# Antibody variants against a Corallococcus methyltransferase

The antibody Fv studied here covered a short helix of Corallococcus 6-O-methylguanine DNA methyltransferase, the glycine-containing loop after it, and the protein's charged C-terminal tail. All structures and binding effects were computed rather than measured, and may be mistaken.

Target sequence: MPPKKPAEPLPFSENVMRQVRTIPRGQVRSYAQVALYAGRPGAARGVGRELKHLPGQATQVPWWRVIRSDGTLAPPVAHEQAKRLRAEGVTVNQRGQVFRVALDKARDD

Starting design: VH: QVQLVQSGAEVKKPGASVKVSCKAFGYTFTRDSSHWVRQAPGQGLEWVGWIHNNFDQTRYAQKFQGRVTMTRDTSISTAYMELSRLRSDDTAVYYCARLPFSEIRRREDYWGQGTMVTVSS VL: DIQMTQSPSSVSASVGDRVTIACQASQSIGKSLNWYQQRPGKAPQLLIYKGFKLRSGVPSRFSGSGSGTDFTLTINSLQPEDFATYYCQQPQEFPLTFGGGTKLEIK

Computed backbone of the complex, before any changes:
Amino acid sequence: MPPKKPAEPLPFSENVMRQVRTIPRGQVRSYAQVALYAGRPGAARGVGRELKHLPGQATQVPWWRVIRSDGTLAPPVAHEQAKRLRAEGVTVNQRGQVFRVALDKARDD
Amino acid sequence: QVQLVQSGAEVKKPGASVKVSCKAFGYTFTRDSSHWVRQAPGQGLEWVGWIHNNFDQTRYAQKFQGRVTMTRDTSISTAYMELSRLRSDDTAVYYCARLPFSEIRRREDYWGQGTMVTVSS
Amino acid sequence: DIQMTQSPSSVSASVGDRVTIACQASQSIGKSLNWYQQRPGKAPQLLIYKGFKLRSGVPSRFSGSGSGTDFTLTINSLQPEDFATYYCQQPQEFPLTFGGGTKLEIK
């Protein structure tokens, strides 16, 4: 049998998906935290780009558990994200067009 | 009041291992991360790796991959770095540090006092 | 990996002088650059983050500028306590990397 090839380093996109899959139900992480854990601490916007297509897909990646570092939800997905978070017992307050997660319950870092 | 206190200096023979500890005070250890940075005598700073203090997450610089293991004990707010198969060019001061993220929440850095590891026959 | 190149490797200067230190990244890092000061026998300490923002307690004679790949640390009117080694460092992606350092010595 031929020897197995050494594993290649995972692309940033795959590392992002792996990190998001580890977020437990009822918890959240910021885009910056996911970027850090995926190996690019400065790439919070890159995490957003990797996750932006998931709401339209049948997927097991819990993209709705990723929020902005100030606790707010990203505007394009905020209504759907708030719905999913509330279903998990996460308090999401709305003031005008801004949706915000109660940081004391949802923070980890 | 934030403080990182490291274990004392070590003298090791080539081929041995060393495990350096870093005890954290004054912040919620499990909501943060630990970096390890070394500095050989008269030389610059070299990043060794990073560990999240709560989750099973580590990253190591390529030159240390396979020889370094970073762990932590959350019950005593302590991070560890173990370096194996030591050689003379591993002689350095090893720092643990809480370094700022790229985001606004963590603008302050805190460093341990450093641990001198000397590898000589 | 992002390599960080500092120049010069050393500078000899007098109290009251202005000194500039250059740092170049091998690829664009936007403004994601830190500067550290290390006094002899001490741990490094953050001086500037995000290319230009001073850490709390850092005197205004220190300033940082630049973006993309080219960055500068400027120290106006050097004081005796400024004679130290200075490192740039990119926090943009792992592995975190430092410049080789610039030792600032008294003339």

Binder residues are marked HC (heavy chain) or LC (light chain), and unmarked residues belong to the target. Numbering is sequential along each chain. Each variant was compared with the baseline, the best design up to that point.

## LC Q92F

LC Gln92 lay against Gly42, their backbones joined by a hydrogen bond. Phenylalanine here was predicted to strengthen binding and entered the baseline. It kept both contacts and also reached Ala43, so broader nonpolar packing probably outweighed a hydrogen bond lost between HC Arg59 and Ala38.

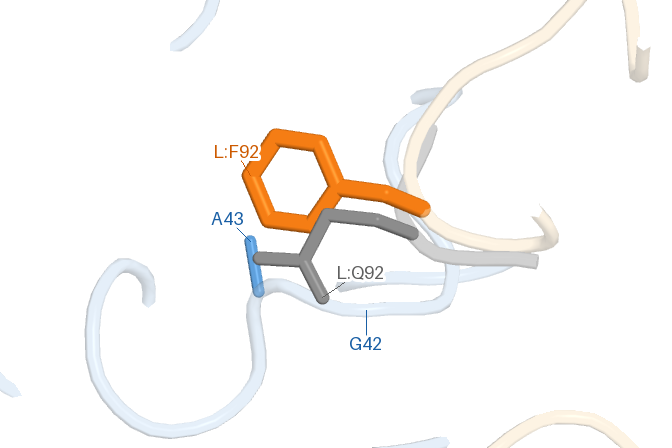
LC Q92F beside Gly42 and Ala43, with the old side chain gray, the new one orange and target residues blue. Throughout, dashed lines are the polar contacts of just the one model drawn; only those that persist from model to model count as bonds in the text.

## LC E93T

Threonine replaced LC Glu93, which formed a salt bridge with Arg40. The variant ranked far worse. It could not be placed reliably on the target, but a short, neutral side chain would presumably forfeit that charge pairing.

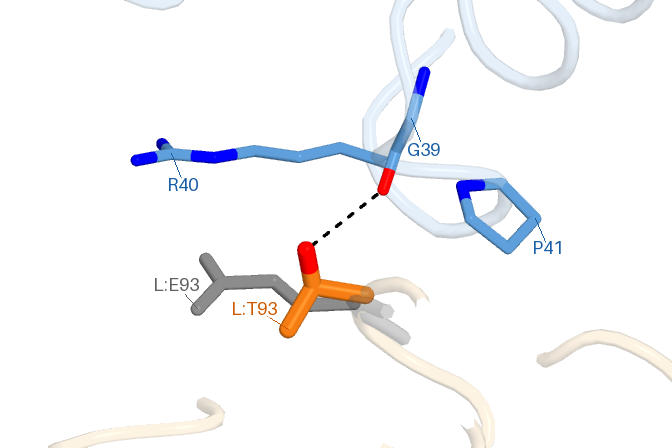
LC E93T with Gly39, Arg40 and Pro41.

## HC R31E and F55W

These edits reversed the charge of HC Arg31, which touched Asp108 and Asp109 near Arg107, and enlarged HC Phe55, which rested on Tyr37. The pair was computed to be highly unfavorable, and no dependable pose emerged. Repulsion from the aspartates or crowding at Tyr37 could have been responsible.

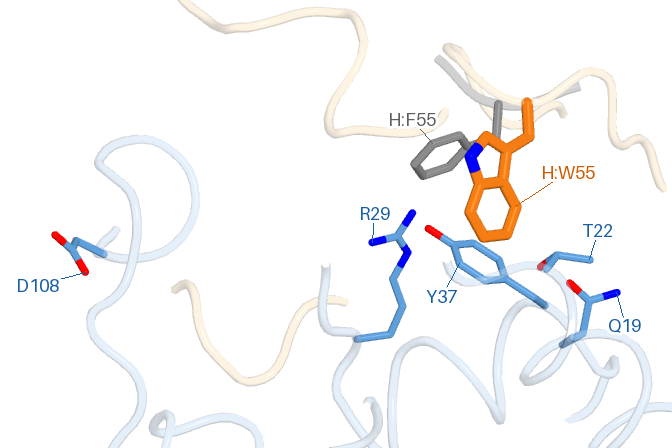
HC F55W among Arg29, Tyr37 and Asp108.

## HC Q57I

Isoleucine replaced HC Gln57, which hydrogen-bonded to Gln19 and touched Tyr37. The modelled interaction got stronger, and the edit was kept. HC Ile57 met Lys5, while HC Phe55 gained contacts with Pro2 and Pro3, suggesting that nonpolar packing compensated for the lost bond.

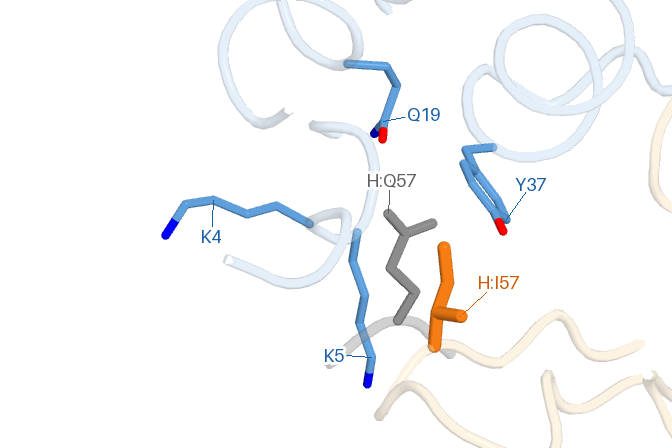
HC Q57I with Lys5, Gln19 and Tyr37.

## LC F92T and F94N

Two rings gave way to small polar groups: LC Phe92 had covered Gly42 and Ala43, and LC Phe94 had covered Leu36, Gly39 and Pro41. This variant was expected to be a much weaker binder. Its pose was uncertain; lost packing was a likely cause, though neither edit was tested alone.

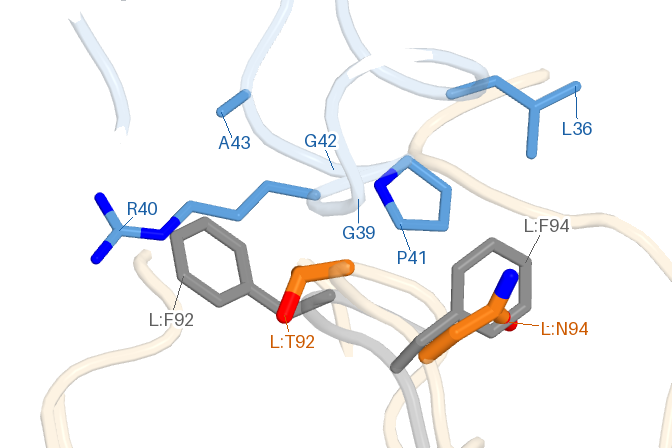
LC F92T and F94N laid onto the earlier design's pose, near Leu36, Pro41 and Gly42.

## HC R31K and D32S

HC Arg31, then salt-bridged to Asp109, became lysine, and HC Asp32, which had no stable partner, became serine. The combination ranked better and became the baseline. HC Lys31 paired with Asp104 and made backbone hydrogen bonds to Asp108 and Asp109, while HC Ser33 and HC His52 also engaged Asp109. Removing a negative charge may have let the acidic tail settle closer, although the edits were not separated.

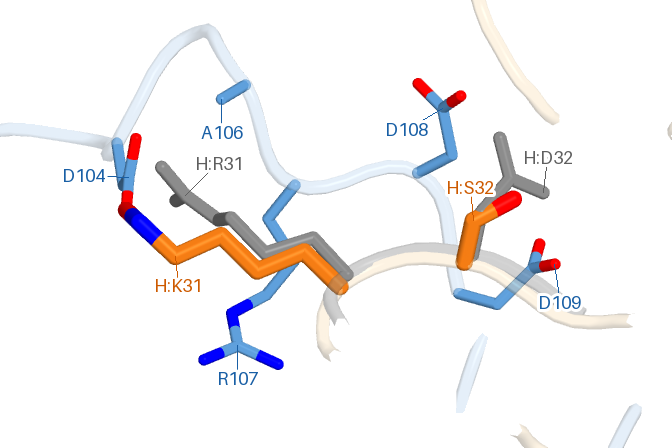
HC R31K and D32S beside Asp104, Asp108 and Asp109.

## HC K31R and LC P91V

HC Lys31, the partner of Asp104, reverted to arginine, while valine replaced LC Pro91, which grazed Pro41 and Gly42. Together they were computed to be favorable, and both were carried forward. HC Arg31 now formed a salt bridge with Asp108, and LC Val91 remained peripheral. Either the new pairing or a change in the light-chain loop's flexibility might have helped.

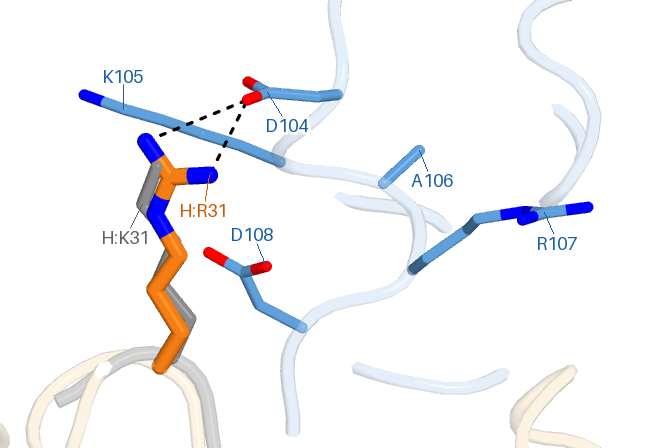
HC K31R with Asp104, Arg107 and Asp108.

## HC R59S and LC F92R

Serine replaced HC Arg59, which hydrogen-bonded to the Tyr37 backbone, and arginine replaced LC Phe92 over Gly42 and Ala43. The edits were predicted to weaken binding. HC Ser59 made no lasting contact; LC Arg92 kept the loop contacts and added a hydrogen bond, but approached Arg49. Both the lost bond and charge repulsion were plausible costs.

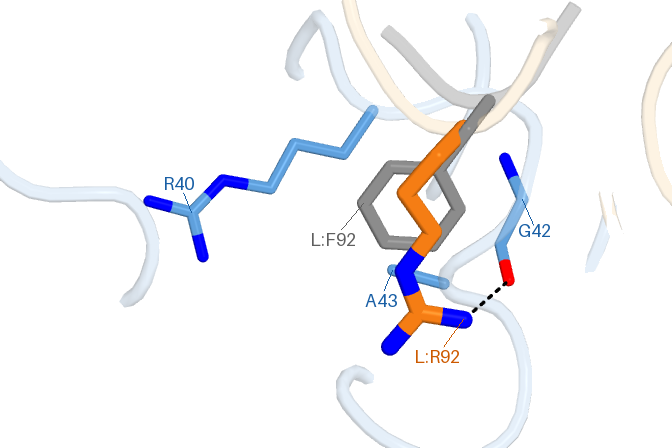
LC F92R beside Arg40, Gly42 and Ala43.

## HC I104K

HC Ile104, nestled against Ala32, Gln33 and Asp108, was changed to lysine. The modelled interaction got weaker. The lysine found no steady partner, the pose shifted, and HC Ser33 released Asp109, suggesting that a flexible, charged side chain could not reproduce isoleucine's packing.

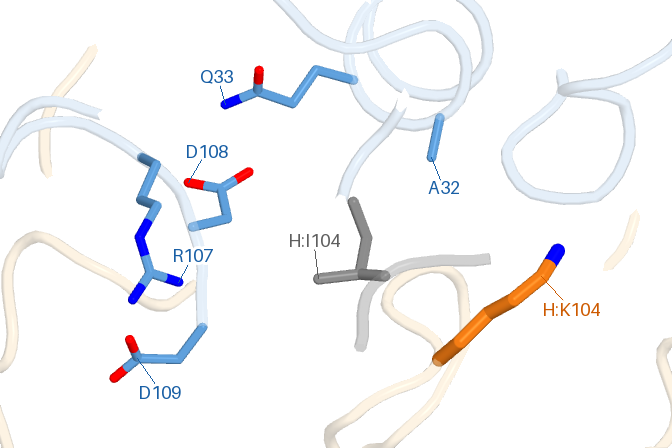
HC I104K with Ala32, Gln33 and Asp108.

## HC I104T

Threonine was next tried in place of the same isoleucine at Ala32, Gln33 and Asp108. This variant ranked worse than the baseline. Those contacts disappeared, as did the hold of HC Ser33 on Asp109. Since threonine is also branched, nonpolar bulk seemed to matter more than branching.

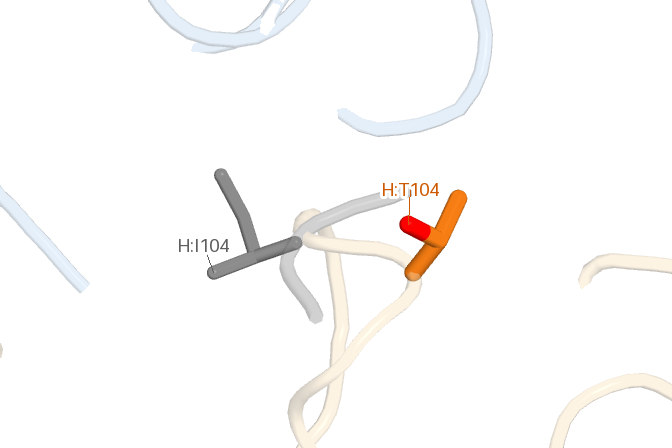
HC I104T, with the old binder laid onto the new pose.

## HC R31H and R59N

Histidine replaced HC Arg31, the partner of Asp108, and asparagine replaced HC Arg59 at the Tyr37 backbone. The result was expected to be a weaker binder. HC His31 touched Arg107 but formed no salt bridge, HC Asn59 lacked a stable contact, and HC Ser33 lost Asp109. Arginine's reach or charge probably mattered at one or both sites.

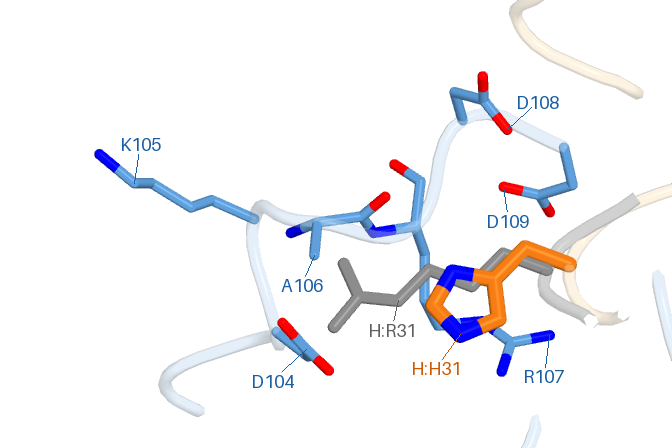
HC R31H near Arg107, Asp108 and Asp109.

## HC S32Y

HC Ser32, which only brushed Asp109, was enlarged to tyrosine. Predicted binding was essentially unchanged. The ring likewise made little contact, suggesting room to spare; elsewhere, HC Glu103 gained a backbone hydrogen bond to Pro41 and HC Ser33 lost packing against Asp109.

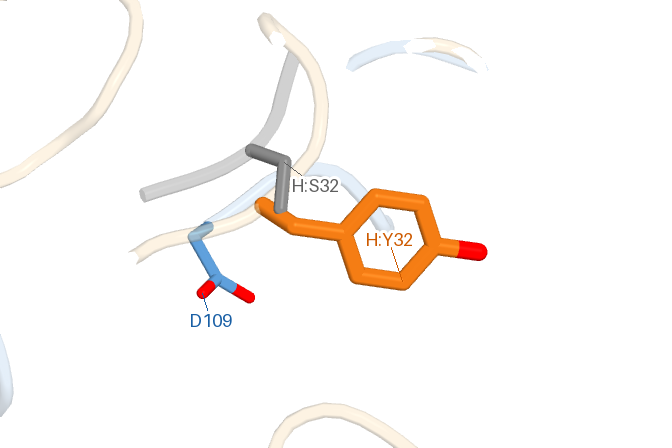
HC S32Y beside Asp109.

## HC F55T and LC S32G

HC Phe55, resting on Tyr37, became threonine, and LC Ser32, at the edge of Gly42, became glycine. The modelled interaction got much weaker. HC Thr55 scarcely reached Tyr37, LC Gly32 had no steady contact, and several tail contacts vanished. Reduced packing or a looser light-chain loop may have contributed.

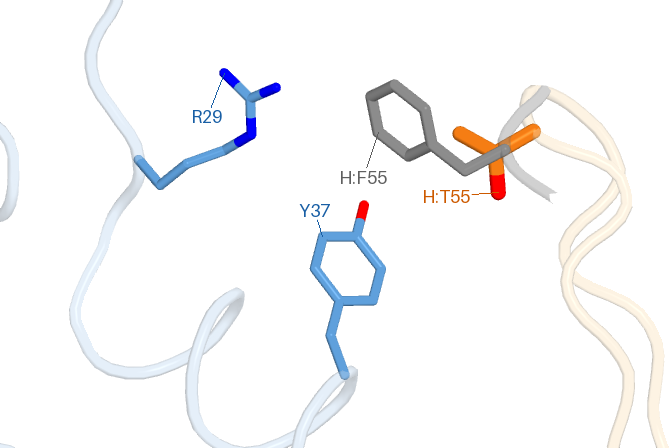
HC F55T with Arg29 and Tyr37.

## HC H52K

Lysine replaced HC His52, which lay against Asp109 and hydrogen-bonded to its backbone. The edit was computed to be unfavorable. HC Lys52 met Tyr37 instead, and HC Ser33 lost part of its grip on Asp109. Histidine's shape apparently suited this acidic residue better than an added positive charge did.

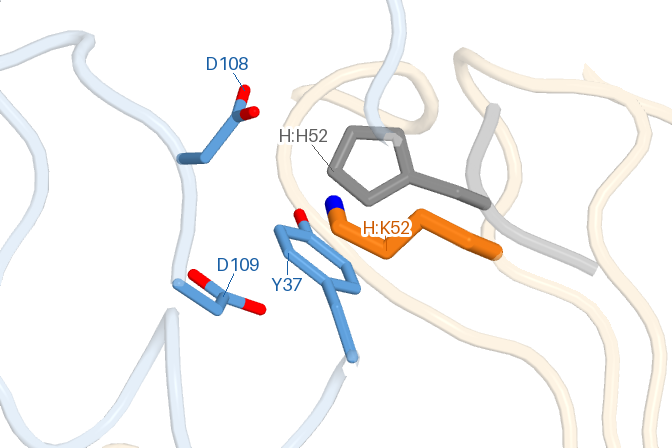
HC H52K among Tyr37, Asp108 and Asp109.

## HC S32V and F55D

Valine replaced HC Ser32 at the fringe of Asp109, and aspartate replaced HC Phe55 on Tyr37. The pair ranked worse. HC Val32 stayed marginal, while HC Asp55 and HC His52 hydrogen-bonded to Tyr37, the histidine leaving Asp109. The new bonds seemingly did not repay the loss at the tail.

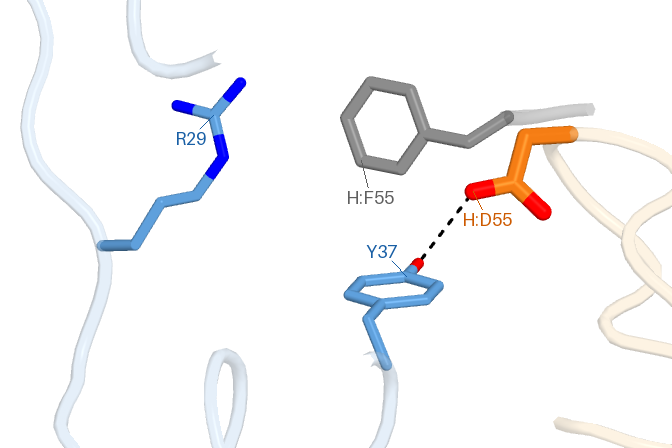
HC F55D beside Arg29 and Tyr37.

## HC F55I

The ring of HC Phe55, lying on Tyr37, was exchanged for isoleucine. The variant ranked about the same, and the baseline was retained. Isoleucine preserved the contact, suggesting that nonpolar bulk sufficed without an aromatic ring.

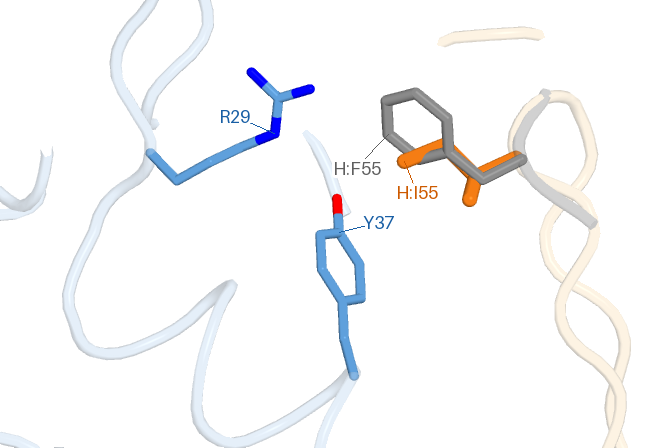
HC F55I with Arg29 and Tyr37.

## LC S32N

Asparagine replaced LC Ser32, which lightly touched Gly42. The edit was predicted to weaken binding. LC Asn32 touched Gly42 just as lightly, so the contacts offered no explanation.

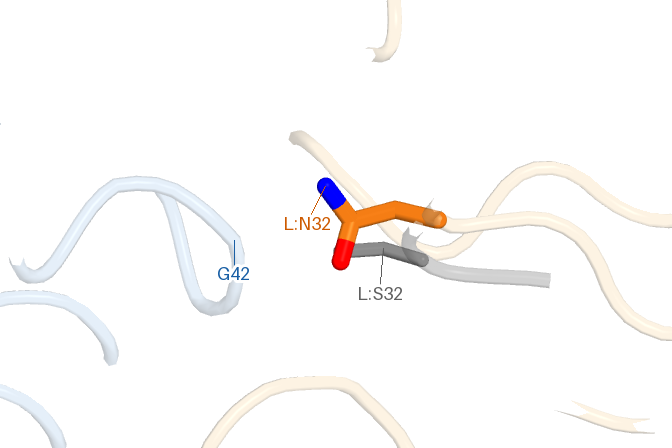
LC S32N beside Gly42.

## The combined edits: HC D32S and Q57I, LC P91V and Q92F

The best design carried these four edits and ranked far better than the start. Its interface was modelled with confidence, with HC Ile57 now resting on Tyr37.

Final design: VH: QVQLVQSGAEVKKPGASVKVSCKAFGYTFTRSSSHWVRQAPGQGLEWVGWIHNNFDITRYAQKFQGRVTMTRDTSISTAYMELSRLRSDDTAVYYCARLPFSEIRRREDYWGQGTMVTVSS VL: DIQMTQSPSSVSASVGDRVTIACQASQSIGKSLNWYQQRPGKAPQLLIYKGFKLRSGVPSRFSGSGSGTDFTLTINSLQPEDFATYYCQQVFEFPLTFGGGTKLEIK

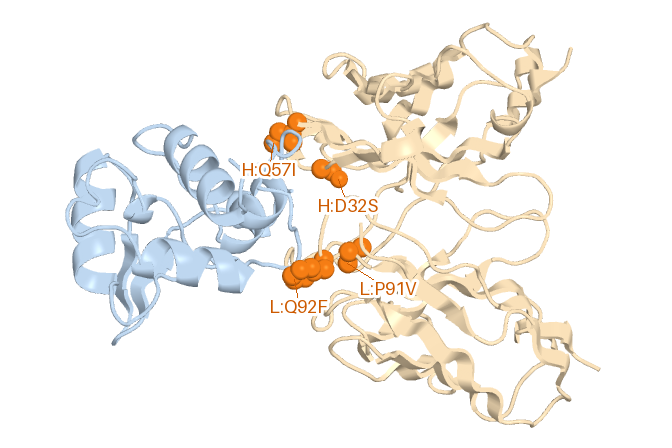
The final complex, with the target pale blue, the binder pale orange and side chains that differ from the start as orange spheres.

## What the predictions favored

Along the target's loop, the predictions favored phenylalanines at LC 92 and 94, whose backbones bonded to Gly42 and Gly39, flanking an acidic LC Glu93 paired with Arg40. The helix suited nonpolar side chains: isoleucine at HC 57 and 104, and phenylalanine or isoleucine at HC 55. HC Arg59 reached the Tyr37 backbone, while HC Trp50 and HC Phe101 covered Leu36 but were never varied.

At the acidic tail, the favored arrangement combined a basic residue at HC 31, a neutral one at HC 32, and hydrogen bonds from HC Ser33 and HC His52 to Asp109.

Single edits argued against losing the charge at LC 93, placing polar residues at HC 104, or using lysine at HC 52 or asparagine at LC 32. Paired edits argued, less directly, against shortening HC Arg59, removing the positive charge at HC 31, or putting polar residues at HC 55, LC 92 and LC 94.